# Nanobody mutations against a bacterial response regulator

The target was a bacterial response regulator: MKKILIVDDSVSIANAMRRALESLRYEVETLHESATFFDGRVTAFDPDLLILDINMPRFDGFYVLEMAKKINTCPRAKFLMCSTKIFEQDLNRARSLGADDFLIKPFNAAELTAKISALIGPP

The starting nanobody, numbered sequentially rather than by an antibody scheme, was: EVQLVESGGGLVQAGGSLRLSCVASGIITDDNLLAWYRQPPGNERDWVATIYRTRVVYADSVKGRFTVSRDNAKNTLYLQMNSLEPEDTATYYCWDPERRIWGQGTLVTVSS

Structure prediction before any mutation:
């Protein structure tokens, strides 16, 4: 069973994604406070995919991506960056930091599923 | 293997100050992400602050009262705690997520 961690300070958005992905038989966890990303719980979950929102308080998605790669927190994981707005400069920055793909809000369940299947395959 | 040892905890009256130290047995550089956590009696471990290079981020409950610094020559991370409140009573831990090691903790008790 493939494991997905959703990191997004919006509880409602994270829960909506969680429900959609659990209905497809993925194992899903959510994290709403990015500052606790590095306290060991993410490593213990050992996700196959991180869906990482960019705009978050304290640690934004670029910071989490950079530090997760630097300290090898999730060595097997693919990183799907998520944002309501992505400029070309942000895309270049995220790719240089090791992001695997992007998803622009708003999106439907089919768009989400297509991105996930391309990155980590079926559940 | 690297170990982390906290010290400087003790009993202090509300409004007082303490400085905690976390000494690493290995080399610390500005490229190391290091953090302070605390565990109040009977509660889960809570995030306090994180330092990476020159940037420090703090939990809202301690911002403006606590300051993190490091001395790389001494392989030491510091937590300066000012304006202490009884709610700050906890065992304080330093955390190195890259090496995945916790210190053993130092107890801070703030009396009213």
């Amino acid at each position: 069973m493939k494991k997905i961690l959703i990191v997004d300070d919006s509880v409602s958005i994270a829960n909506a994604m969680r429900r959609a992905l659990e209905s497809l038989r993925y194992e899903v966890e959510t994290l709403h406070e990015s500052a606790t990303f590095f306290d060991g719980r993410v490593t213990a979950f050992d996700p196959d995919l991180l869906i990482l929102d960019i705009n978050m308080p304290r640690f934004d998605g670029f910071y989490v991506l950079e530090m997760a790669k630097k300290i090898n927190t999730c060595p097997r994981a693919k990183f799907l960056m998520c944002s309501t707005k992505i400029f070309e400069q942000d895309l270049n920055r995220a790719r240089s930091l090791g992001a695997d793909d992007f998803l622009i809000k708003p999106f439907n369940a089919a768009e989400l599923t297509a991105k996930i299947s391309a990155l980590i395959g079926p559940p | 293997e690297v170990q982390l040892v906290e010290s400087g905890g003790g009993l202090v009256q509300a409004g007082g100050s303490l400085r905690l130290s976390c000494v690493a047995s290995g080399i610390i550089t500005d490229d190391n992400l290091l953090a302070w956590y605390r565990q109040p009696p009977g509660n889960e471990r809570d995030w306090v602050a994180t330092i990476y290079r020159t940037r420090v981020v703090y939990a809202d409950s301690v911002k403006g009262r606590f300051t993190v610094s490091r001395d790389n020559a001494k392989n030491t991370l510091y937590l300066q705690m000012n304006s202490l409140e009884p709610e700050d009573t906890a065992t304080y831990y330093c955390w190195d997520p890259e090496r995945r090691i916790w210190g053993q903790g130092t107890l801070v008790t703030v009396s009213s």

All structures and binding changes described here were computed predictions, with nothing measured at the bench.

## CDR1 and the target helix around M67

L33S, in CDR1, sharply decreased predicted affinity. The binder's L33 had rested against the target's M67, and with serine there the nanobody could not be placed reliably. A small polar side chain is probably a poor substitute for leucine beside a greasy methionine. The starting design remained the template, meaning the best design so far, on which each new mutant was built.

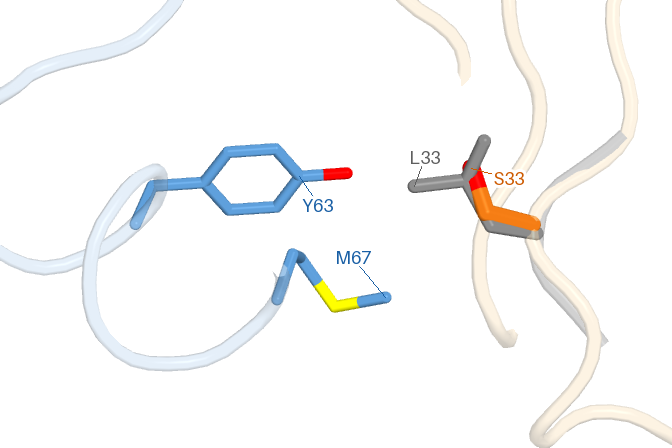
L33S is shown near target Y63 and M67, with the mutant laid onto the template's pose, the old side chain gray, the new one orange and target residues blue. The close-ups each come from a single predicted structure, whose polar contacts are dashed; the text goes by what most predictions agree on, which may be fewer bonds.

## CDR2 and CDR3 around the target's F38 and F59

R55W/P97L/R100H was also expected to hurt badly. In the template, R55 hydrogen-bonded to the backbone of target R58, P97 lay against target F38 and I71, and R100 grazed target T43 and N72. The mutant gave no trustworthy binding geometry, so the damage could not be assigned to any one mutation.

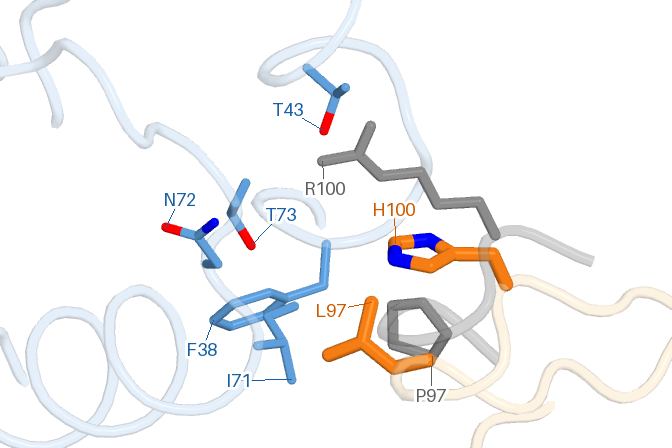
P97L and R100H are shown with target F38, T43, I71, N72 and T73.

With N32S/Y52M/P97M, predicted affinity increased. In CDR2, Y52 had leaned on target M67 and K70, whereas M52 nestled among F38, F59, Y63 and M67 and made a backbone hydrogen bond to Y63. M97 kept proline's contact with target F38 but not I71, and position 32 had no consistent partner before or after. Elsewhere, L33 reached target I71, Y37 hydrogen-bonded to target D39, and R53 formed a salt bridge with target E66.

Flexible methionine plausibly fitted that aromatic patch better than a rigid tyrosine ring, although Y52M was never tested alone. All three mutations went into the template.

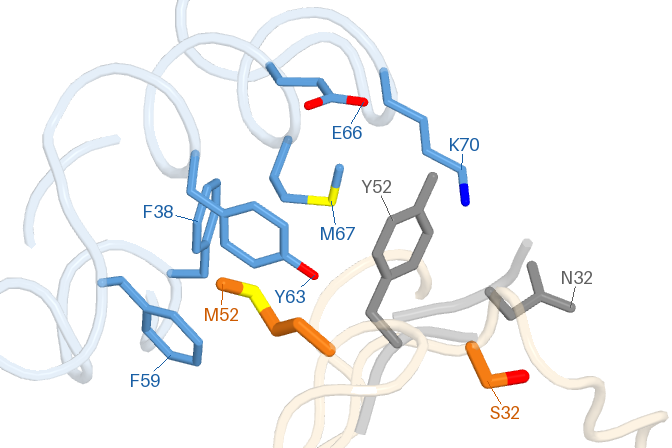
Y52M and N32S are shown with target F38, F59, Y63, E66, M67 and K70.

V57G, also in CDR2, was expected to help and was carried forward. Valine had pressed against target R58 and F59, which glycine only brushed. The hydrogen bond from Y37 to target D39 and the packing of M52 on target M67 dropped out, though the latter reappeared in later models. The binder's R53 also no longer sat close to the similarly charged K70 of the target. Less packing would not itself explain a gain, but glycine may have let CDR2 settle with less strain or repulsion.

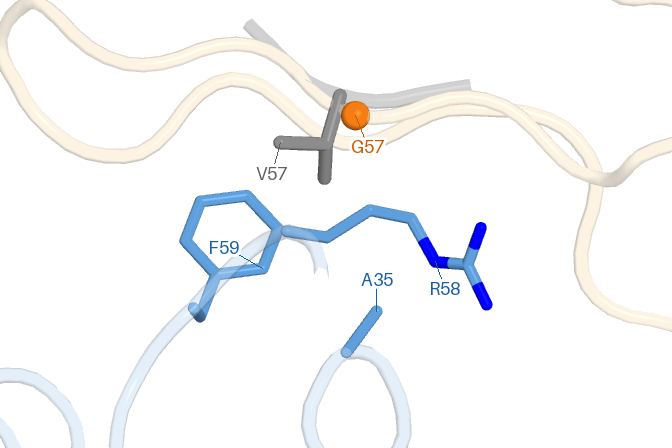
V57G is shown beside target A35, R58 and F59.

## Charged positions in CDR3 and CDR2

R99N left predicted affinity essentially unchanged. Neither arginine nor asparagine at this CDR3 position held a consistent contact with the target, which probably explains why losing the charge mattered so little. The template kept R99.

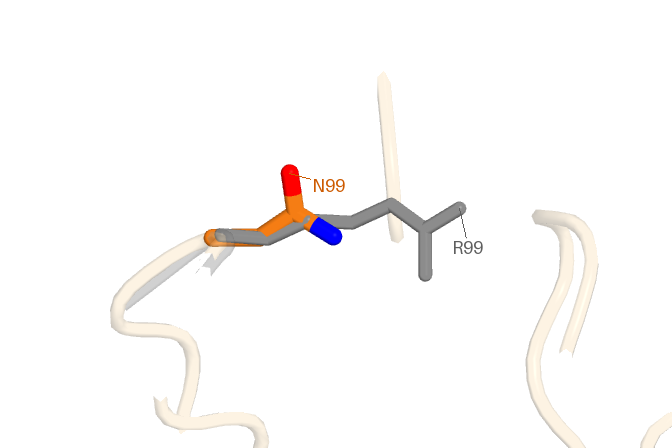
R99N is shown with no target residue close enough to draw.

Predicted affinity fell steeply with R53W. This CDR2 arginine had paired with target E66 while lying against M67. Tryptophan did neither and only skimmed Y63, and a new backbone hydrogen bond between binder Y58 and target R58 did not make up for it. Arginine seems suited to this stretch of helix because it offers both a hydrocarbon stem for the methionine and a positive tip for the glutamate.

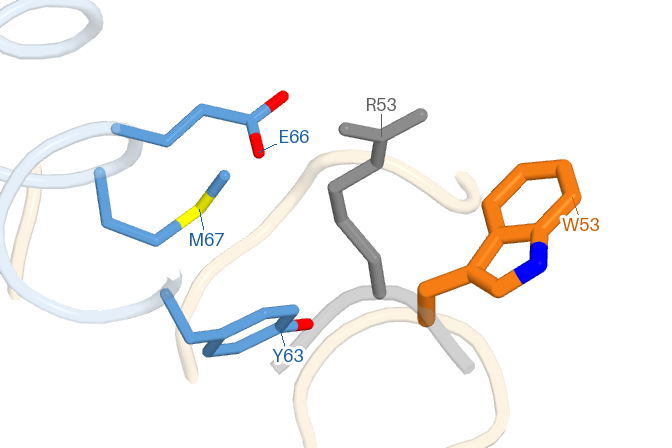
R53W is shown with target Y63, E66 and M67.

T29N/Y58E increased predicted affinity and became the new template. The contacts did not explain why: position 29 in CDR1 had no lasting partner in either form, and binder position 58 only grazed target R58, as tyrosine or as glutamate. A negative charge near that arginine might have added longer-range attraction, but the two mutations were not separated.

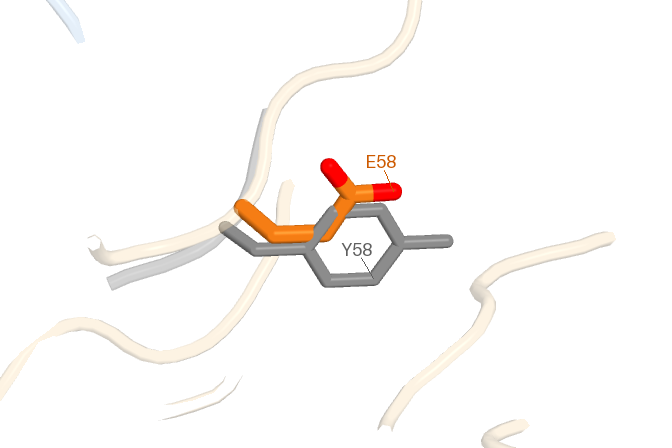
Y58E is shown without target residues, as none lay near enough to draw.

## CDR1 and CDR2 along the target's F59 to I71

L33V was expected to hurt a great deal. Leucine had by now spanned M67, K70 and I71 on the target helix, while valine hardly reached M67. The backbone hydrogen bond from D31 to target K70 was lost too, along with a salt bridge that R55 made to target D60 in this template. Valine is hydrophobic but shorter, so together with L33S this suggested that the position needed leucine's reach.

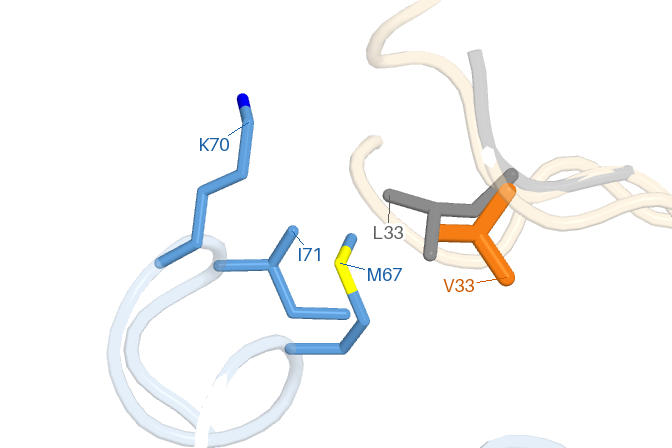
L33V is shown against target M67, K70 and I71.

R55Y/R100Q brought a large decrease in predicted affinity. R55 had lain along target F59 and Y63 and paired with target D60, despite the positive R93 nearby, while R100 lightly touched target I71, N72 and T73. No dependable complex emerged for the mutant. Tyrosine cannot form that salt bridge, but losing R100 could have been just as important.

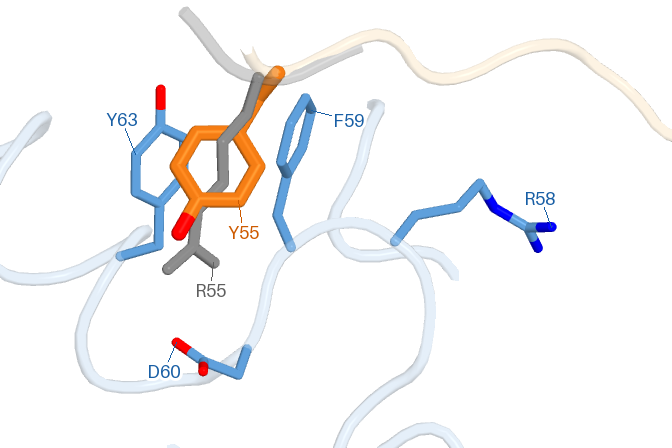
R55Y is shown with target R58, F59, D60 and Y63.

M52I/R53N/E58D decreased predicted affinity, though less drastically. I52 held on to target F59 and Y63 but gave up F38, M67 and the backbone hydrogen bond. N53 lost arginine's contacts with target E66 and M67 and merely brushed Y63, and R55 lost its salt bridge to target D60. In return, D58 made a backbone hydrogen bond to target R58, and D31 gained a salt bridge with target K70. The shorter side chains at 52 and 53 probably cost more than those gains repaid.

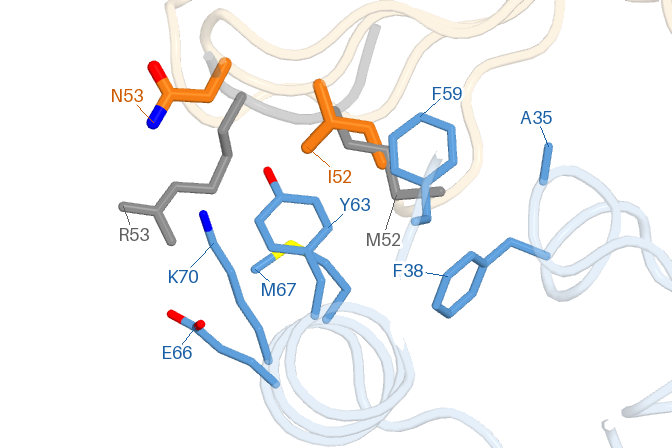
M52I and R53N are shown with target residues including F38, F59, Y63, E66 and M67.

For R53K/G57S, the predicted loss of affinity was large. Lysine still rested on target M67 but no longer paired with E66. Serine restored packing against target R58 and F59, much as valine had provided, while the bridge from R55 to target D60 disappeared. Positive charge alone may have been insufficient at 53, or a side chain at 57 may have displaced the loop.

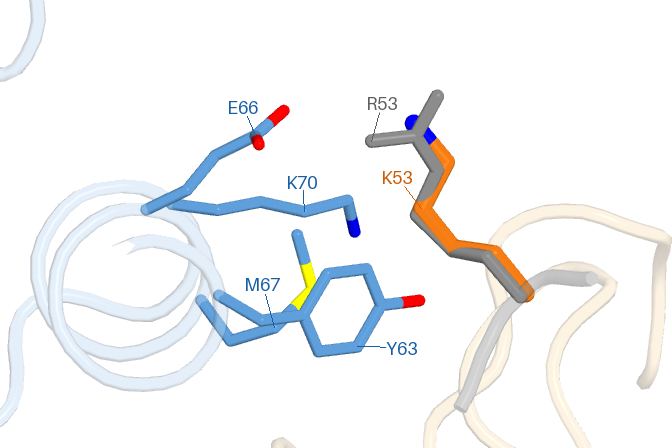
R53K is shown near target Y63, E66, M67 and K70.

M52F/E58Y was expected to weaken binding severely. Phenylalanine kept none of methionine's contacts with target F38, F59, Y63 and M67, and Y58 lost even the light touch on target R58. D31 also came away from target K70, and R53 from target M67. A stiff ring may not have fitted where methionine did, consistent with the original tyrosine, although reverting position 58 could have contributed.

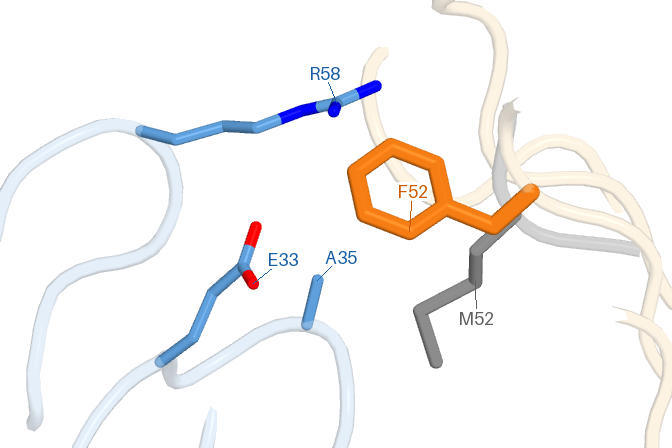
M52F is shown with target E33, A35 and R58, with the old binder laid onto the new pose.

## CDR3 and the far end of CDR2

Predicted affinity dropped heavily for G57L/W95F/R100Y. In the template, W95 sat against target F38 and D39 and hydrogen-bonded to the backbone of F38, while G57 and R100 made only glancing contacts. The mutant's placement was too uncertain to interpret. Phenylalanine lacks tryptophan's ring NH donor, and leucine might have crowded position 57, but neither effect was isolated from the loss of R100.

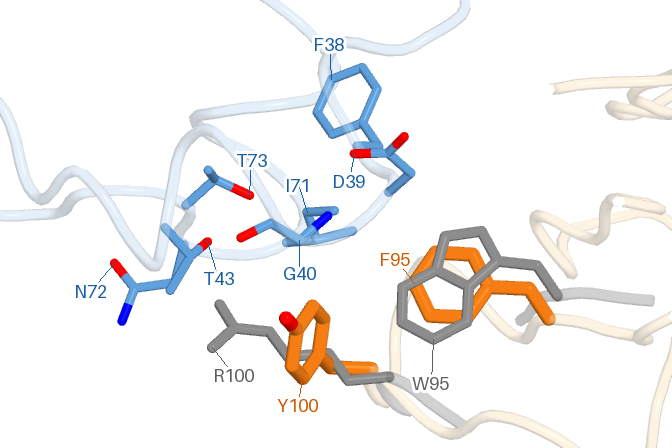
W95F and R100Y are shown with target F38, D39, G40, T43, I71, N72 and T73.

E58D alone made no appreciable difference to predicted affinity, and the template kept E58. Both acids only skirted target R58, so side-chain length seemed unimportant here. This also suggested that the loss with M52I/R53N/E58D had come from position 52, position 53 or both.

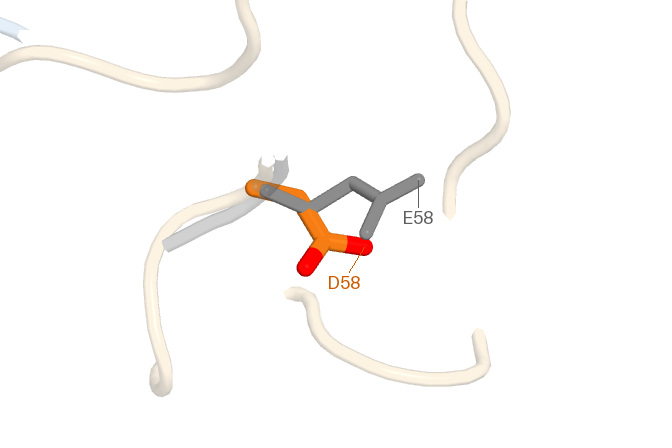
E58D is shown with no target residue within drawing distance.

R100N was expected to hurt substantially. Arginine had made only faint contact with target I71, N72 and T73, and asparagine had no regular partner at all. The hydrogen bond from W95 to the backbone of target F38 vanished as well, so R100 may have helped hold CDR3 in position. Its replacement could therefore have contributed to the losses in the earlier mutants containing R100H, R100Q or R100Y.

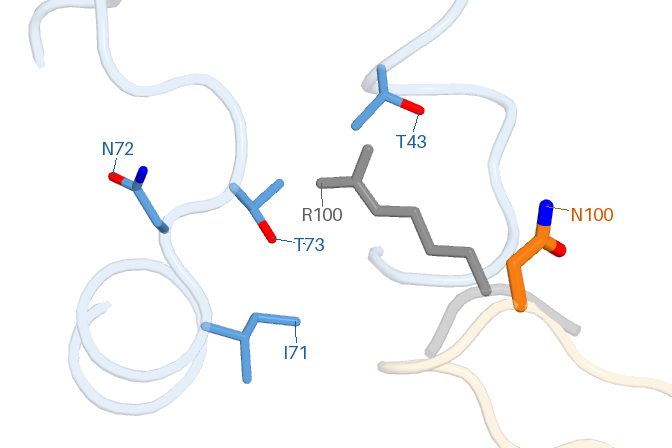
R100N is shown beside target T43, I71, N72 and T73.

## Contacts with the target's acidic residues

With R55S/W95L, predicted affinity decreased greatly, and no reliable bound arrangement was found. Serine lacks the length and charge that R55 used at target F59, Y63 and D60. Leucine offers neither the broad face that W95 laid on target F38 and D39 nor its hydrogen bond donor. Either change might have been enough.

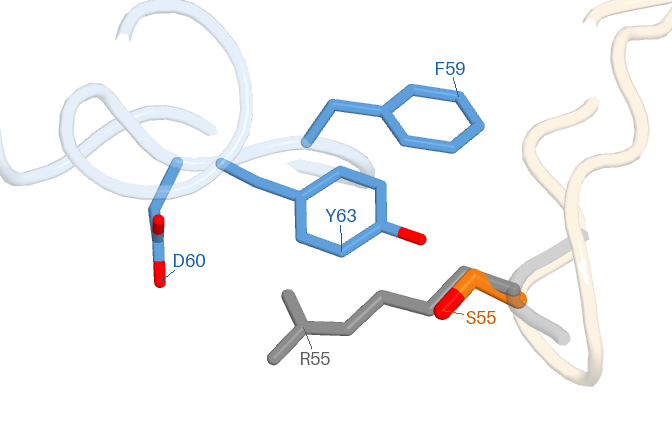
R55S is shown near target F59, D60 and Y63, with the mutant laid onto the template's pose.

R53M/R55A was likewise expected to be very damaging. It removed the arginines that had paired with target E66 and D60, and the resulting model was too uncertain to yield contacts. Methionine could in principle have mimicked the stem of R53 against target M67, but neither replacement carries a charge, and alanine leaves little to cover target F59 and Y63. Losing the salt bridges was a plausible cause.

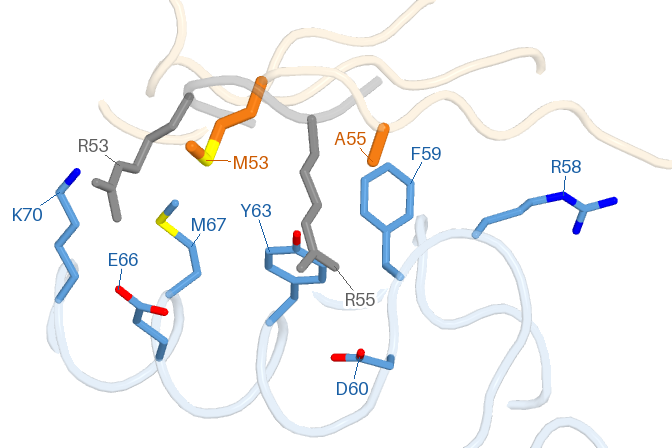
R53M and R55A are shown with target R58, F59, D60, Y63, E66, M67 and K70.

## The whole interface

The best design carried T29N/N32S/Y52M/V57G/Y58E/P97M. Its predicted affinity was far higher than that of the starting nanobody, and its interface was modelled with confidence.

Its sequence was: EVQLVESGGGLVQAGGSLRLSCVASGIINDDSLLAWYRQPPGNERDWVATIMRTRVGEADSVKGRFTVSRDNAKNTLYLQMNSLEPEDTATYYCWDMERRIWGQGTLVTVSS

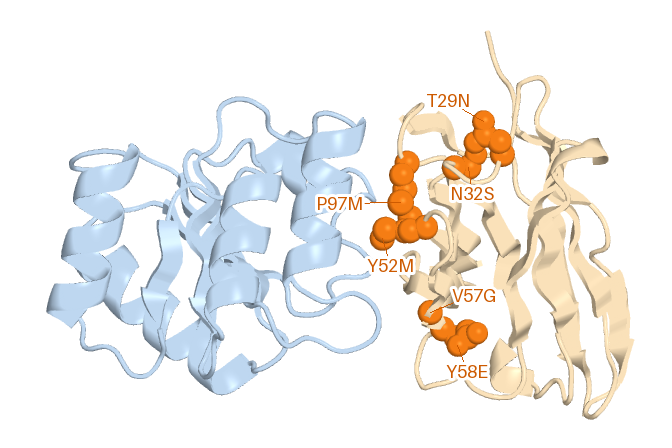
The final complex is shown with the target pale blue, the binder pale orange and the side chains that differ from the start as orange spheres.

The predictions favored a binder that covered the target's hydrophobic surface at F38, F59, Y63, M67 and I71 and matched the charges beside it. That meant leucine at 33 to reach the helix, flexible methionine at 52 among the aromatics, and arginines at 53 and 55 to combine packing with salt bridges to target E66 and D60. Tryptophan at 95 supplied both packing and a hydrogen bond at target F38. Single mutations supported L33, R53 and the lightly contacting R100, whereas the case for M52, R55 and W95 rested on contacts and combined mutations.

Around that core, D31 held target K70, T50 met target F59, and M97 and E98 lay on target F38 and I71, respectively. From the framework, Y37 touched target D39, W47 covered target E33, A35, T36 and R58, and the binder's own D60 paired with target R58.

The models also preferred glycine at 57, accepted either acid at 58 and tolerated asparagine at 99. They argued against shortening L33, putting a ring or branched side chain at 52, shrinking W95, or replacing the arginines at 53, 55 and 100, even where the substitution looked conservative or the direct contact looked slight.